# Side-chain changes in a minibinder against CcmA

The target is the bacterial cell shape determination protein CcmA.

Target sequence: MAQNTAPAQTPISGPSIVAPLPTPSSRSPELNALLGKGSQFEGKLIFEGTVRIDGKFSGEIISTDQLIVGEGAEVKANVKVGTMTCLGDYQGDATASKAIELKAPAKVRGNLTTASIVIDRGVFFDGTCKMDTGSGPIPAKK

Starting binder sequence: SSDDDSFSVDLIPKGSGNPRMERRMMRFQRRFQRRMRGMSRRERRRAFARFFREMNRMYKEMMAS

The two are predicted to dock like this:
Amino acid sequence: MAQNTAPAQTPISGPSIVAPLPTPSSRSPELNALLGKGSQFEGKLIFEGTVRIDGKFSGEIISTDQLIVGEGAEVKANVKVGTMTCLGDYQGDATASKAIELKAPAKVRGNLTTASIVIDRGVFFDGTCKMDTGSGPIPAKK
Amino acid sequence: SSDDDSFSVDLIPKGSGNPRMERRMMRFQRRFQRRMRGMSRRERRRAFARFFREMNRMYKEMMAS
Repeated sequence: MAQNTAPAQTPISGPSIVAPLPTPSSRSPELNALLGKGSQFEGKLIFEGTVRIDGKFSGEIISTDQLIVGEGAEVKANVKVGTMTCLGDYQGDATASKAIELKAPAKVRGNLTTASIVIDRGVFFDGTCKMDTGSGPIPAKK
Repeated sequence: SSDDDSFSVDLIPKGSGNPRMERRMMRFQRRFQRRMRGMSRRERRRAFARFFREMNRMYKEMMAS
């Protein structure tokens, strides 16, 4: 079986030598993940930056930036973030001041409050969503 | 500005039944929290990535033992 799908500069020199892998598949890149798969934590996370959770977490998550709930994750938490992206199981009340994005195969139960929401095809959602722009927690500059 | 940067990582590992390793993880976490207070924002972002890798590694060892 010959594969001529070249990443740009790969020379194809002969049919008798097959490169073992043209590239490694996209593995999980360096993640700011709190937990890998199979782990379980309970507590409070107040954090700046992008946080990805791939394991089980319960408690509270507060961040000024992004939370990513990875595929296969189970998060039971009150969440207050700027942006939330969910591909796993989430249950609780989430407030995302900028946006919430639910991607397949996410399963989400609970109450969501955000300025913008995108729900992809194939997402299971059971709860409420309120679109609320400007509960203004930070006073504006004059 | 009047922004208060309050960063906290207060995590309790669960599901292992290995209290020796759990104490080890909690001590590591407390030391990291103290070091975070002395870091710049740039340093904290890099340190968090290392912290999460270490926490994941320690959790795997706890579950394997």

All structures and binding outcomes described here are computed predictions, not measurements.

## L11R/F48Q

In the starting binder, L11 on the strand rests against target F41 and F57, and F48 on helix 2 meets target F47. Checked in silico, L11R/F48Q looks like a large downgrade, and the starting design remains the incumbent. The mutant cannot be placed reliably, probably because charged or polar groups suit these aromatic surfaces poorly.

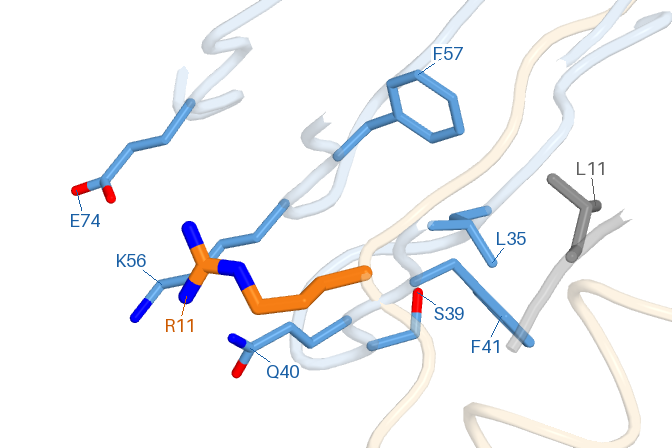
L11R laid onto the earlier pose near target F41 and F57, with the old side chain gray, the new one orange and target residues blue. Throughout, dashed lines are the polar contacts of just the one model drawn; some don't hold up in repeat predictions, and the text doesn't count them.

## S6G/S8G

Binder loop residue S6 grazes target I46, while strand residue S8 packs against it and shares a backbone hydrogen bond with it. Our model suggests that S6G/S8G enhances recognition, making this mutant the incumbent. G8 keeps the hydrogen bond without the packing, and G6 brushes target I46, F47 and E48. Glycine may help the backbone settle along the target strand.

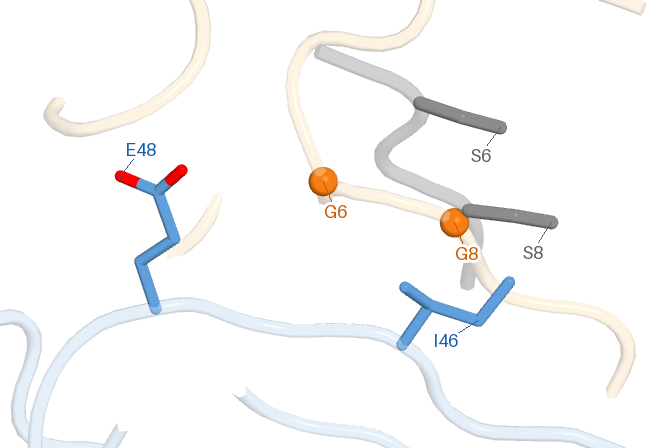
S6G/S8G beside target I46 and E48.

## G6S/R45E/N56H

Alongside a reversal at G6, this mutant changes helix 2 at R45, which skims target P29, E48 and G49, and N56, which hydrogen-bonds to the backbone of target L34 and G36. It is expected to bind less avidly than the incumbent. S6 only grazes target I46, E45 has no stable contact, and H56 loses the hydrogen bonds. Any of these losses could contribute.

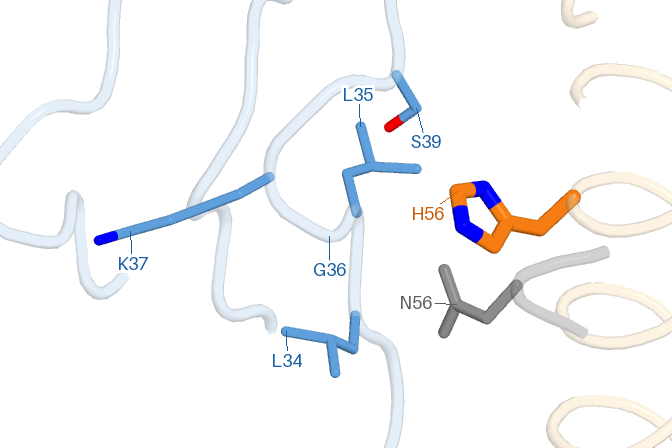
N56H near target L34, G36, K37 and S39.

## G6W

Tryptophan replaces binder G6, which lightly touches target I46, F47 and E48. The change is predicted to hurt binding. W6 packs against target E48, but binder F48 and M55 lose their packing on target L45 and F41, respectively. The bulky ring may shift the binder away from these hydrophobic contacts.

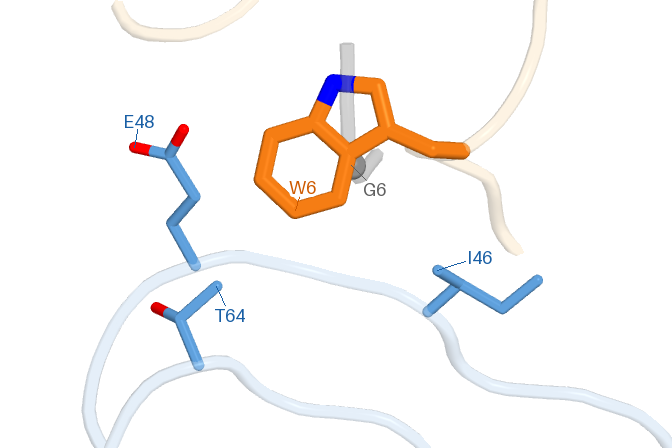
G6W near target I46, E48 and T64, with the old binder laid onto the new pose.

## G6A/M55E/N56D

This mutant changes binder G6, near target I46, together with M55 on target F41 and N56 on the backbone of target L34 and G36. In silico, it looks like a downgrade. E55 scarcely reaches target F41, and D56 keeps only the bond to target G36. A carboxylate is plausibly a poor partner for the aromatic ring, although its effect is not isolated.

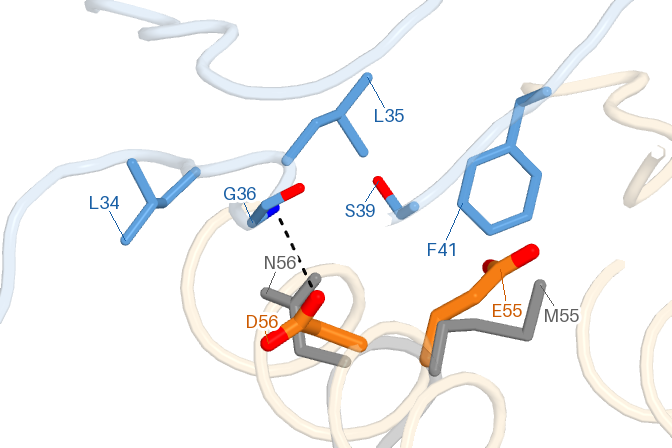
M55E/N56D near target L34, G36 and F41.

## P13I

P13, at the end of the binder strand, lies against target F41. Our model suggests that P13I severely hinders recognition, and no dependable bound arrangement emerges. Since isoleucine is also hydrophobic, proline's compact ring or constrained backbone probably matters here.

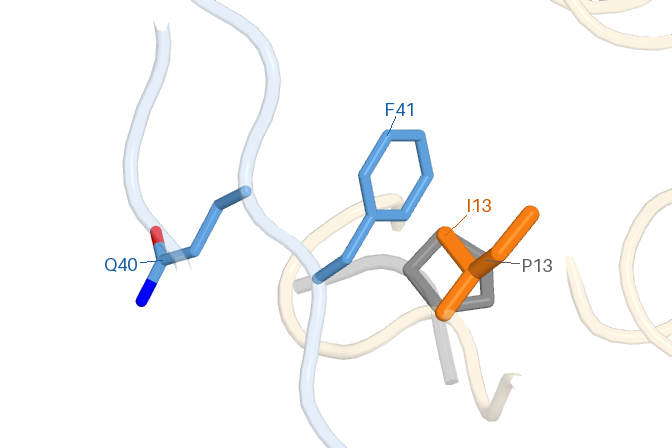
P13I beside target Q40 and F41.

## F52L

F52 on binder helix 2 contacts target A33, L35 and L45. The binder with F52L is predicted to bind more avidly and becomes the incumbent. L52 retains packing only on target A33, but binder L11 gains target L45 and binder Y59 gains target Q40. A smaller hydrophobic side chain may let the surrounding interface close more snugly.

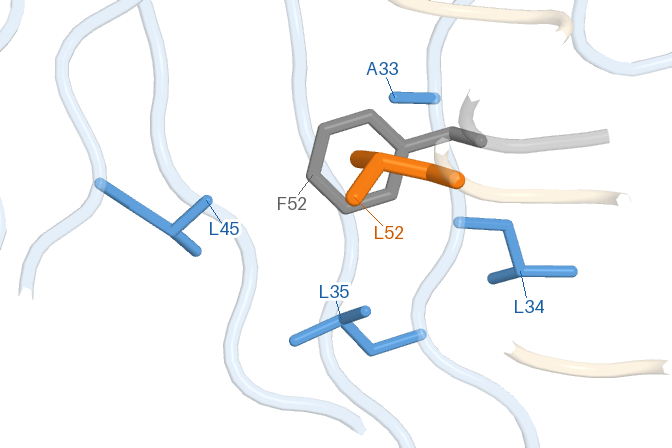
F52L among target A33, L34, L35 and L45.

## F7L/R41V

Binder loop residue F7 rests on target F47 and E48, and R41 on helix 2 forms a salt bridge with that glutamate. F7L/R41V hurts predicted binding. L7 keeps the same partners, but V41 cannot form the bridge, and binder G6 loses a backbone hydrogen bond to target F47. The missing charge pair is a likely contributor.

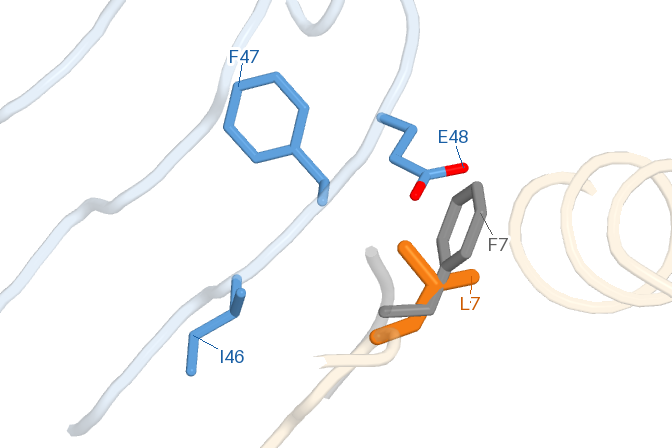
F7L near target F47 and E48, with the old binder laid onto the new pose.

## F7N/F48Y

Binder F7 contacts target F47 and E48, while binder F48 contacts target A33, L45 and F47. Checked computationally, F7N/F48Y looks like a major downgrade. Y48 still meets target F47, but N7 merely brushes target I46 and E48, and binder G6 loses its backbone bond. Added polarity probably fits poorly around target F47.

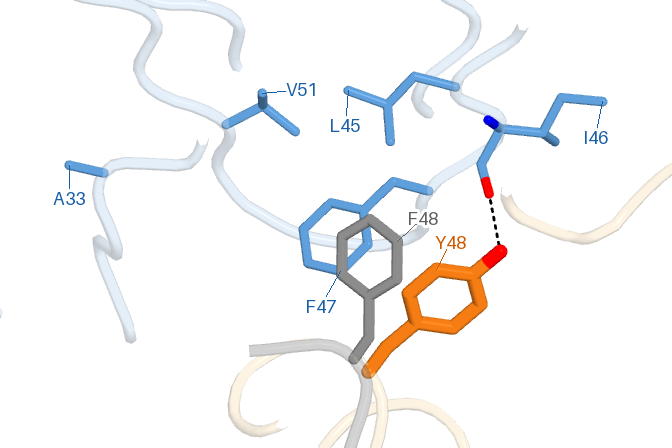
F48Y near target A33, L45 and F47.

## D3Y/D5G/A49P

In the binder's opening loop, D3 has no stable contact and D5 grazes target I46; A49 on helix 2 skims target L31 and A33. Our model suggests that D3Y/D5G/A49P enhances recognition, and all three changes carry forward.

Y3 and P49 make no lasting contact, and G5 just reaches target E48. Elsewhere, binder R45 gains a salt bridge to target E48, and binder L52 packs against target L34. Removing aspartates may ease repulsion near the glutamate, but the new residues' own contacts do not explain the gain.

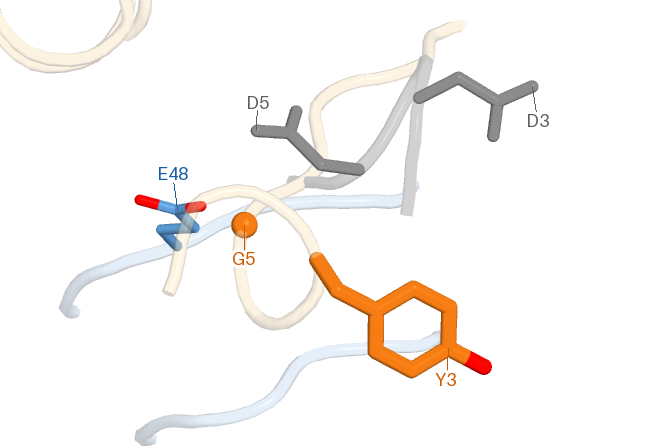
D3Y/D5G and target E48, with the old binder laid onto the new pose.

## N56F/Y59Q

Binder N56 touches target L34 and bonds to the target G36 backbone. Farther along helix 2, Y59 covers target S39, Q40 and F41 and bonds to the Q40 backbone. With N56F/Y59Q, the binder is expected to bind far less avidly than the incumbent. Q59 keeps the same partners, whereas F56 lies on target G36 and S39 without the hydrogen bond. Losing that bond or the tyrosine ring could be responsible.

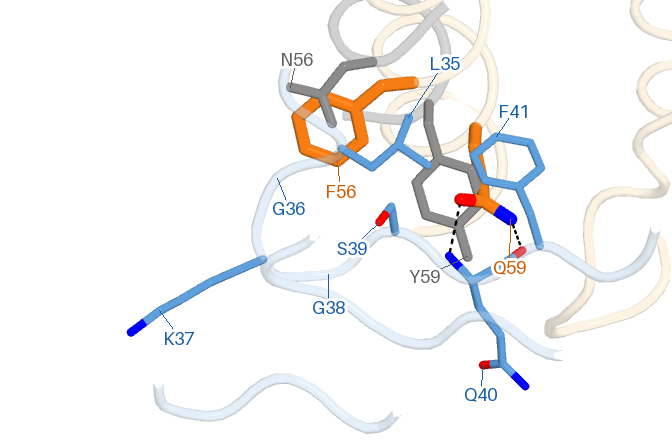
N56F/Y59Q near target G36, S39, Q40 and F41.

## D10V/P13F/N56D

Binder D10 pairs with the backbone of target K44, P13 meets target F41, and N56 contacts target L34 and G36. D10V/P13F/N56D is predicted to hurt binding greatly, leaving no credible placement. P13F is a reasonable suspect, given the similar result with P13I alone.

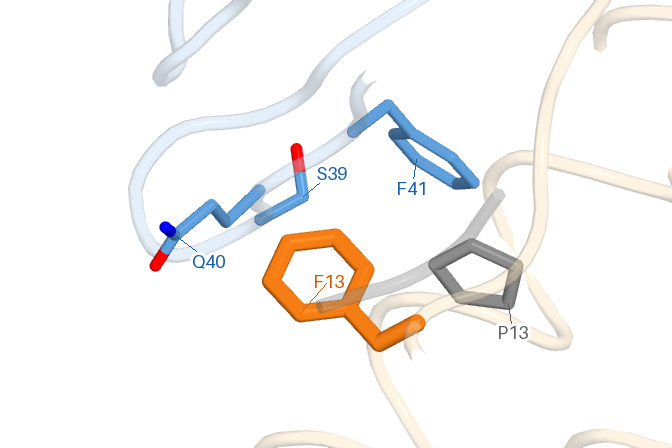
P13F laid onto the earlier pose near target S39, Q40 and F41.

## F7I/D10P

Binder F7 lies on target F47 and E48, and D10 shares a backbone hydrogen bond with target K44. In silico, F7I/D10P looks like a steep downgrade, and the complex is too uncertain to assign contacts. Proline lacks an amide hydrogen and may disrupt pairing in mid-strand, though F7I could also contribute.

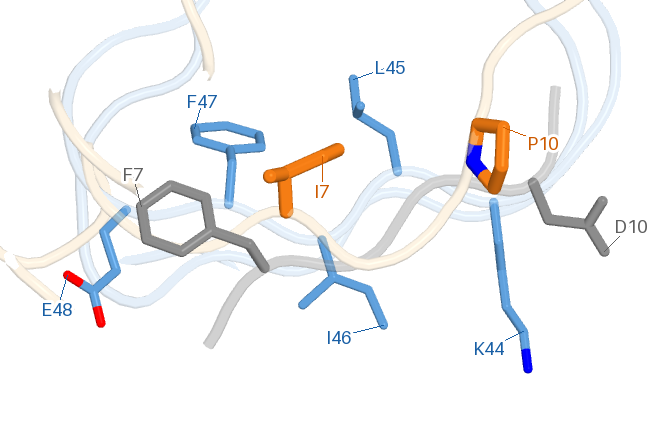
F7I/D10P laid onto the earlier pose along target K44 to E48.

## G8V/L52Y/R53I

Binder G8 pairs with target I46, L52 contacts target L34 and V51, and R53 grazes target N32. Our model suggests that G8V/L52Y/R53I strongly hinders recognition. V8 adds packing on target I46, Y52 on target N32 and A33, and I53 on target L31. However, binder R45 loses its salt bridge and F48 loses its packing on target L45, so the added bulk may displace more useful interactions.

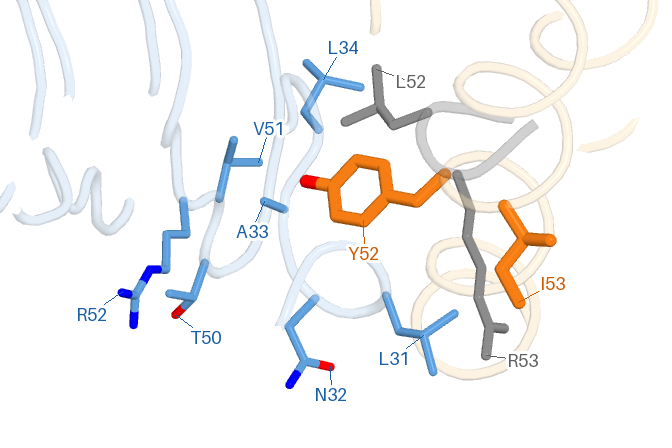
L52Y/R53I near target L31, N32, A33, L34 and V51.

## Q33K

Q33 on binder helix 1 has no persistent target contact. The binder with Q33K is expected to bind about as avidly as the incumbent, which is retained. Binder Y3 gains packing on target I46, but K33 itself stays out of the interface, probably explaining the neutral result.

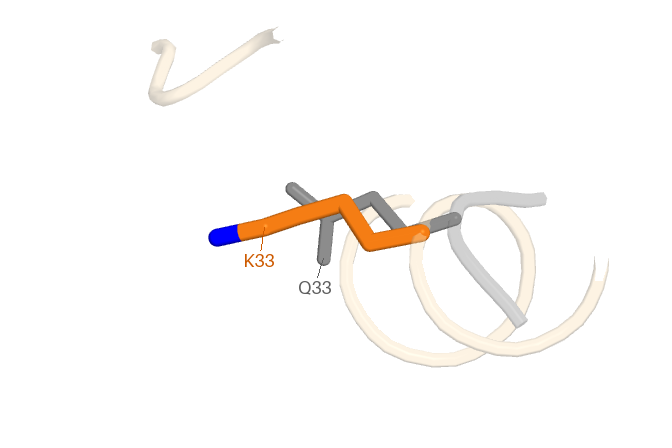
Q33K, with no target residue close enough to draw.

## L11I/F48L/Y59N

Binder L11 touches target L34 and F57, F48 touches target L45 and F47, and Y59 spans target S39 to F41. L11I/F48L/Y59N sharply hurts predicted binding, and the mutant finds no reliable docking position. Reshaping or shrinking these side chains together may remove too much hydrophobic support.

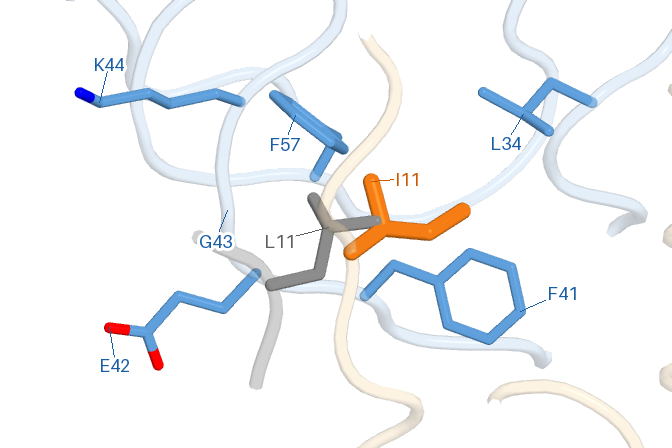
L11I near target L34, F41 and F57.

## S16G/N56D

Binder loop residue S16 has no stable contact, while N56 touches target L34 and bonds to the target G36 backbone. Checked in silico, S16G/N56D looks like an upgrade and becomes the incumbent.

G16 remains off the interface. D56 keeps the bond to target G36, packs against target L35 and hydrogen-bonds to target S39, although binder Y59 loses its bond to target Q40. Aspartate may suit this loop's hydrogen-bond donors, but it is never tested alone, and it also appears in two rejected mutants.

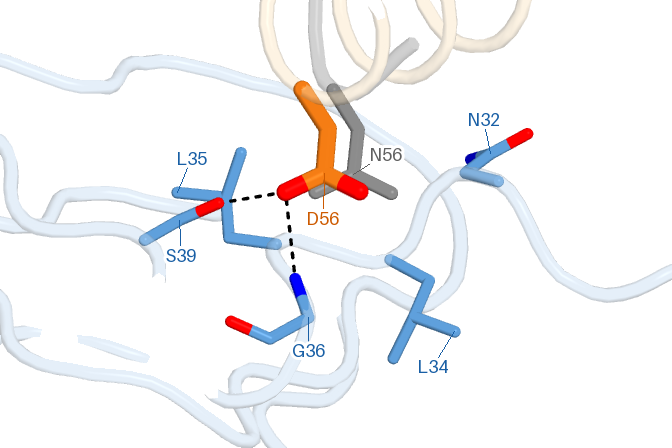
N56D near target L34, L35, G36 and S39.

## V9A/L52Q

Binder strand residue V9 skims target K44 and L45, and L52 lightly touches target A33, L34, L35, L45 and V51. Our model suggests that V9A/L52Q greatly hinders recognition. A9 keeps its light contacts and Q52 meets target N32 and L34, while binder R45 loses its salt bridge and F7 and D56 lose some packing. A polar amide may unsettle the fit over this hydrophobic patch.

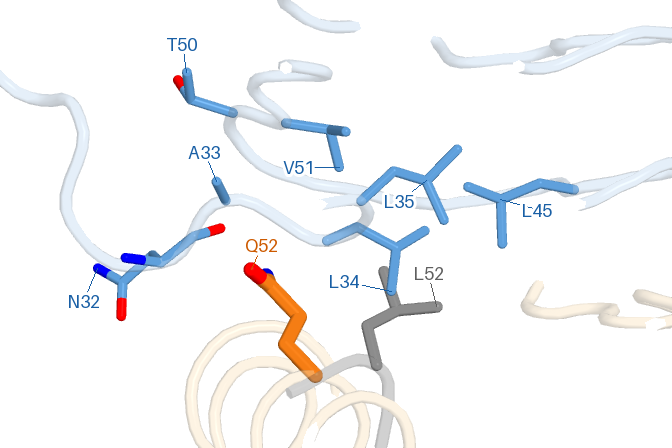
L52Q among target N32, L34, L45 and V51.

## Y3D/G5D

This mutant restores aspartate at binder Y3, now resting on target I46, and at G5, which grazes target E48. It is predicted to bind less avidly than the incumbent. D3 has no stable contact, D5 stays near target E48, and binder K60 loses its packing on target S39. Lost aromatic packing and renewed charge repulsion are both plausible causes.

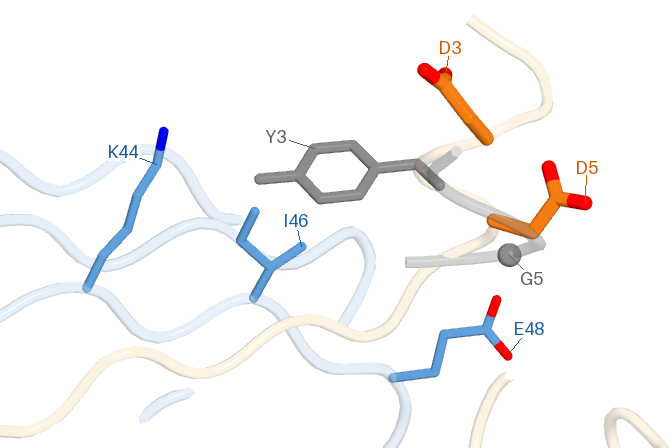
Y3D/G5D near target K44, I46 and E48.

## D3Y/D5G/S6G/S8G/S16G/A49P/F52L/N56D

The best design overall combines these changes. It is predicted to be far better than the start, with a confidently modelled interface.

Final binder sequence: SSYDGGFGVDLIPKGGGNPRMERRMMRFQRRFQRRMRGMSRRERRRAFPRFLREMDRMYKEMMAS

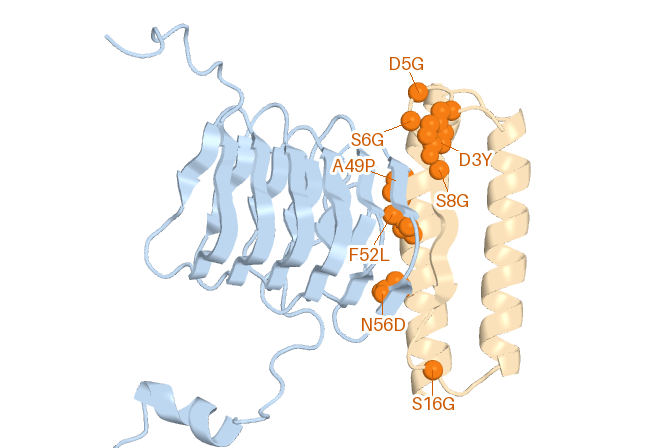
The final complex, with the target pale blue, the binder pale orange and side chains that differ from the start as orange spheres.

The predictions favor a binder that pairs along the target's strand edge: binder G6, G8, D10, I12 and K14 form backbone hydrogen bonds with target F47, I46, K44, E42 and Q40, respectively. Single changes support glycine at binder position 6 and proline at 13.

Around this pairing, they favor hydrophobic side chains, with binder L11, P13, M25, M55 and Y59 surrounding target F41, and binder F7 and F48 covering target F47. At binder position 52, leucine fares better than phenylalanine. Positive side chains suit the acidic sites, with binder K14 at target E42 and binder R41 and R45 at target E48. Combined changes also support aspartate at binder position 56, facing target G36 and S39, and a less acidic opening loop carrying Y3.

The predictions disfavor bulk at binder position 6 and loss of P13. On the weaker evidence of combined changes, they also disfavor proline at binder position 10, polar replacements at 7, 11, 48, 52 and 55, and removal of R41, R45 or Y59. Extra packing is worth little here when it comes at the expense of the existing fit.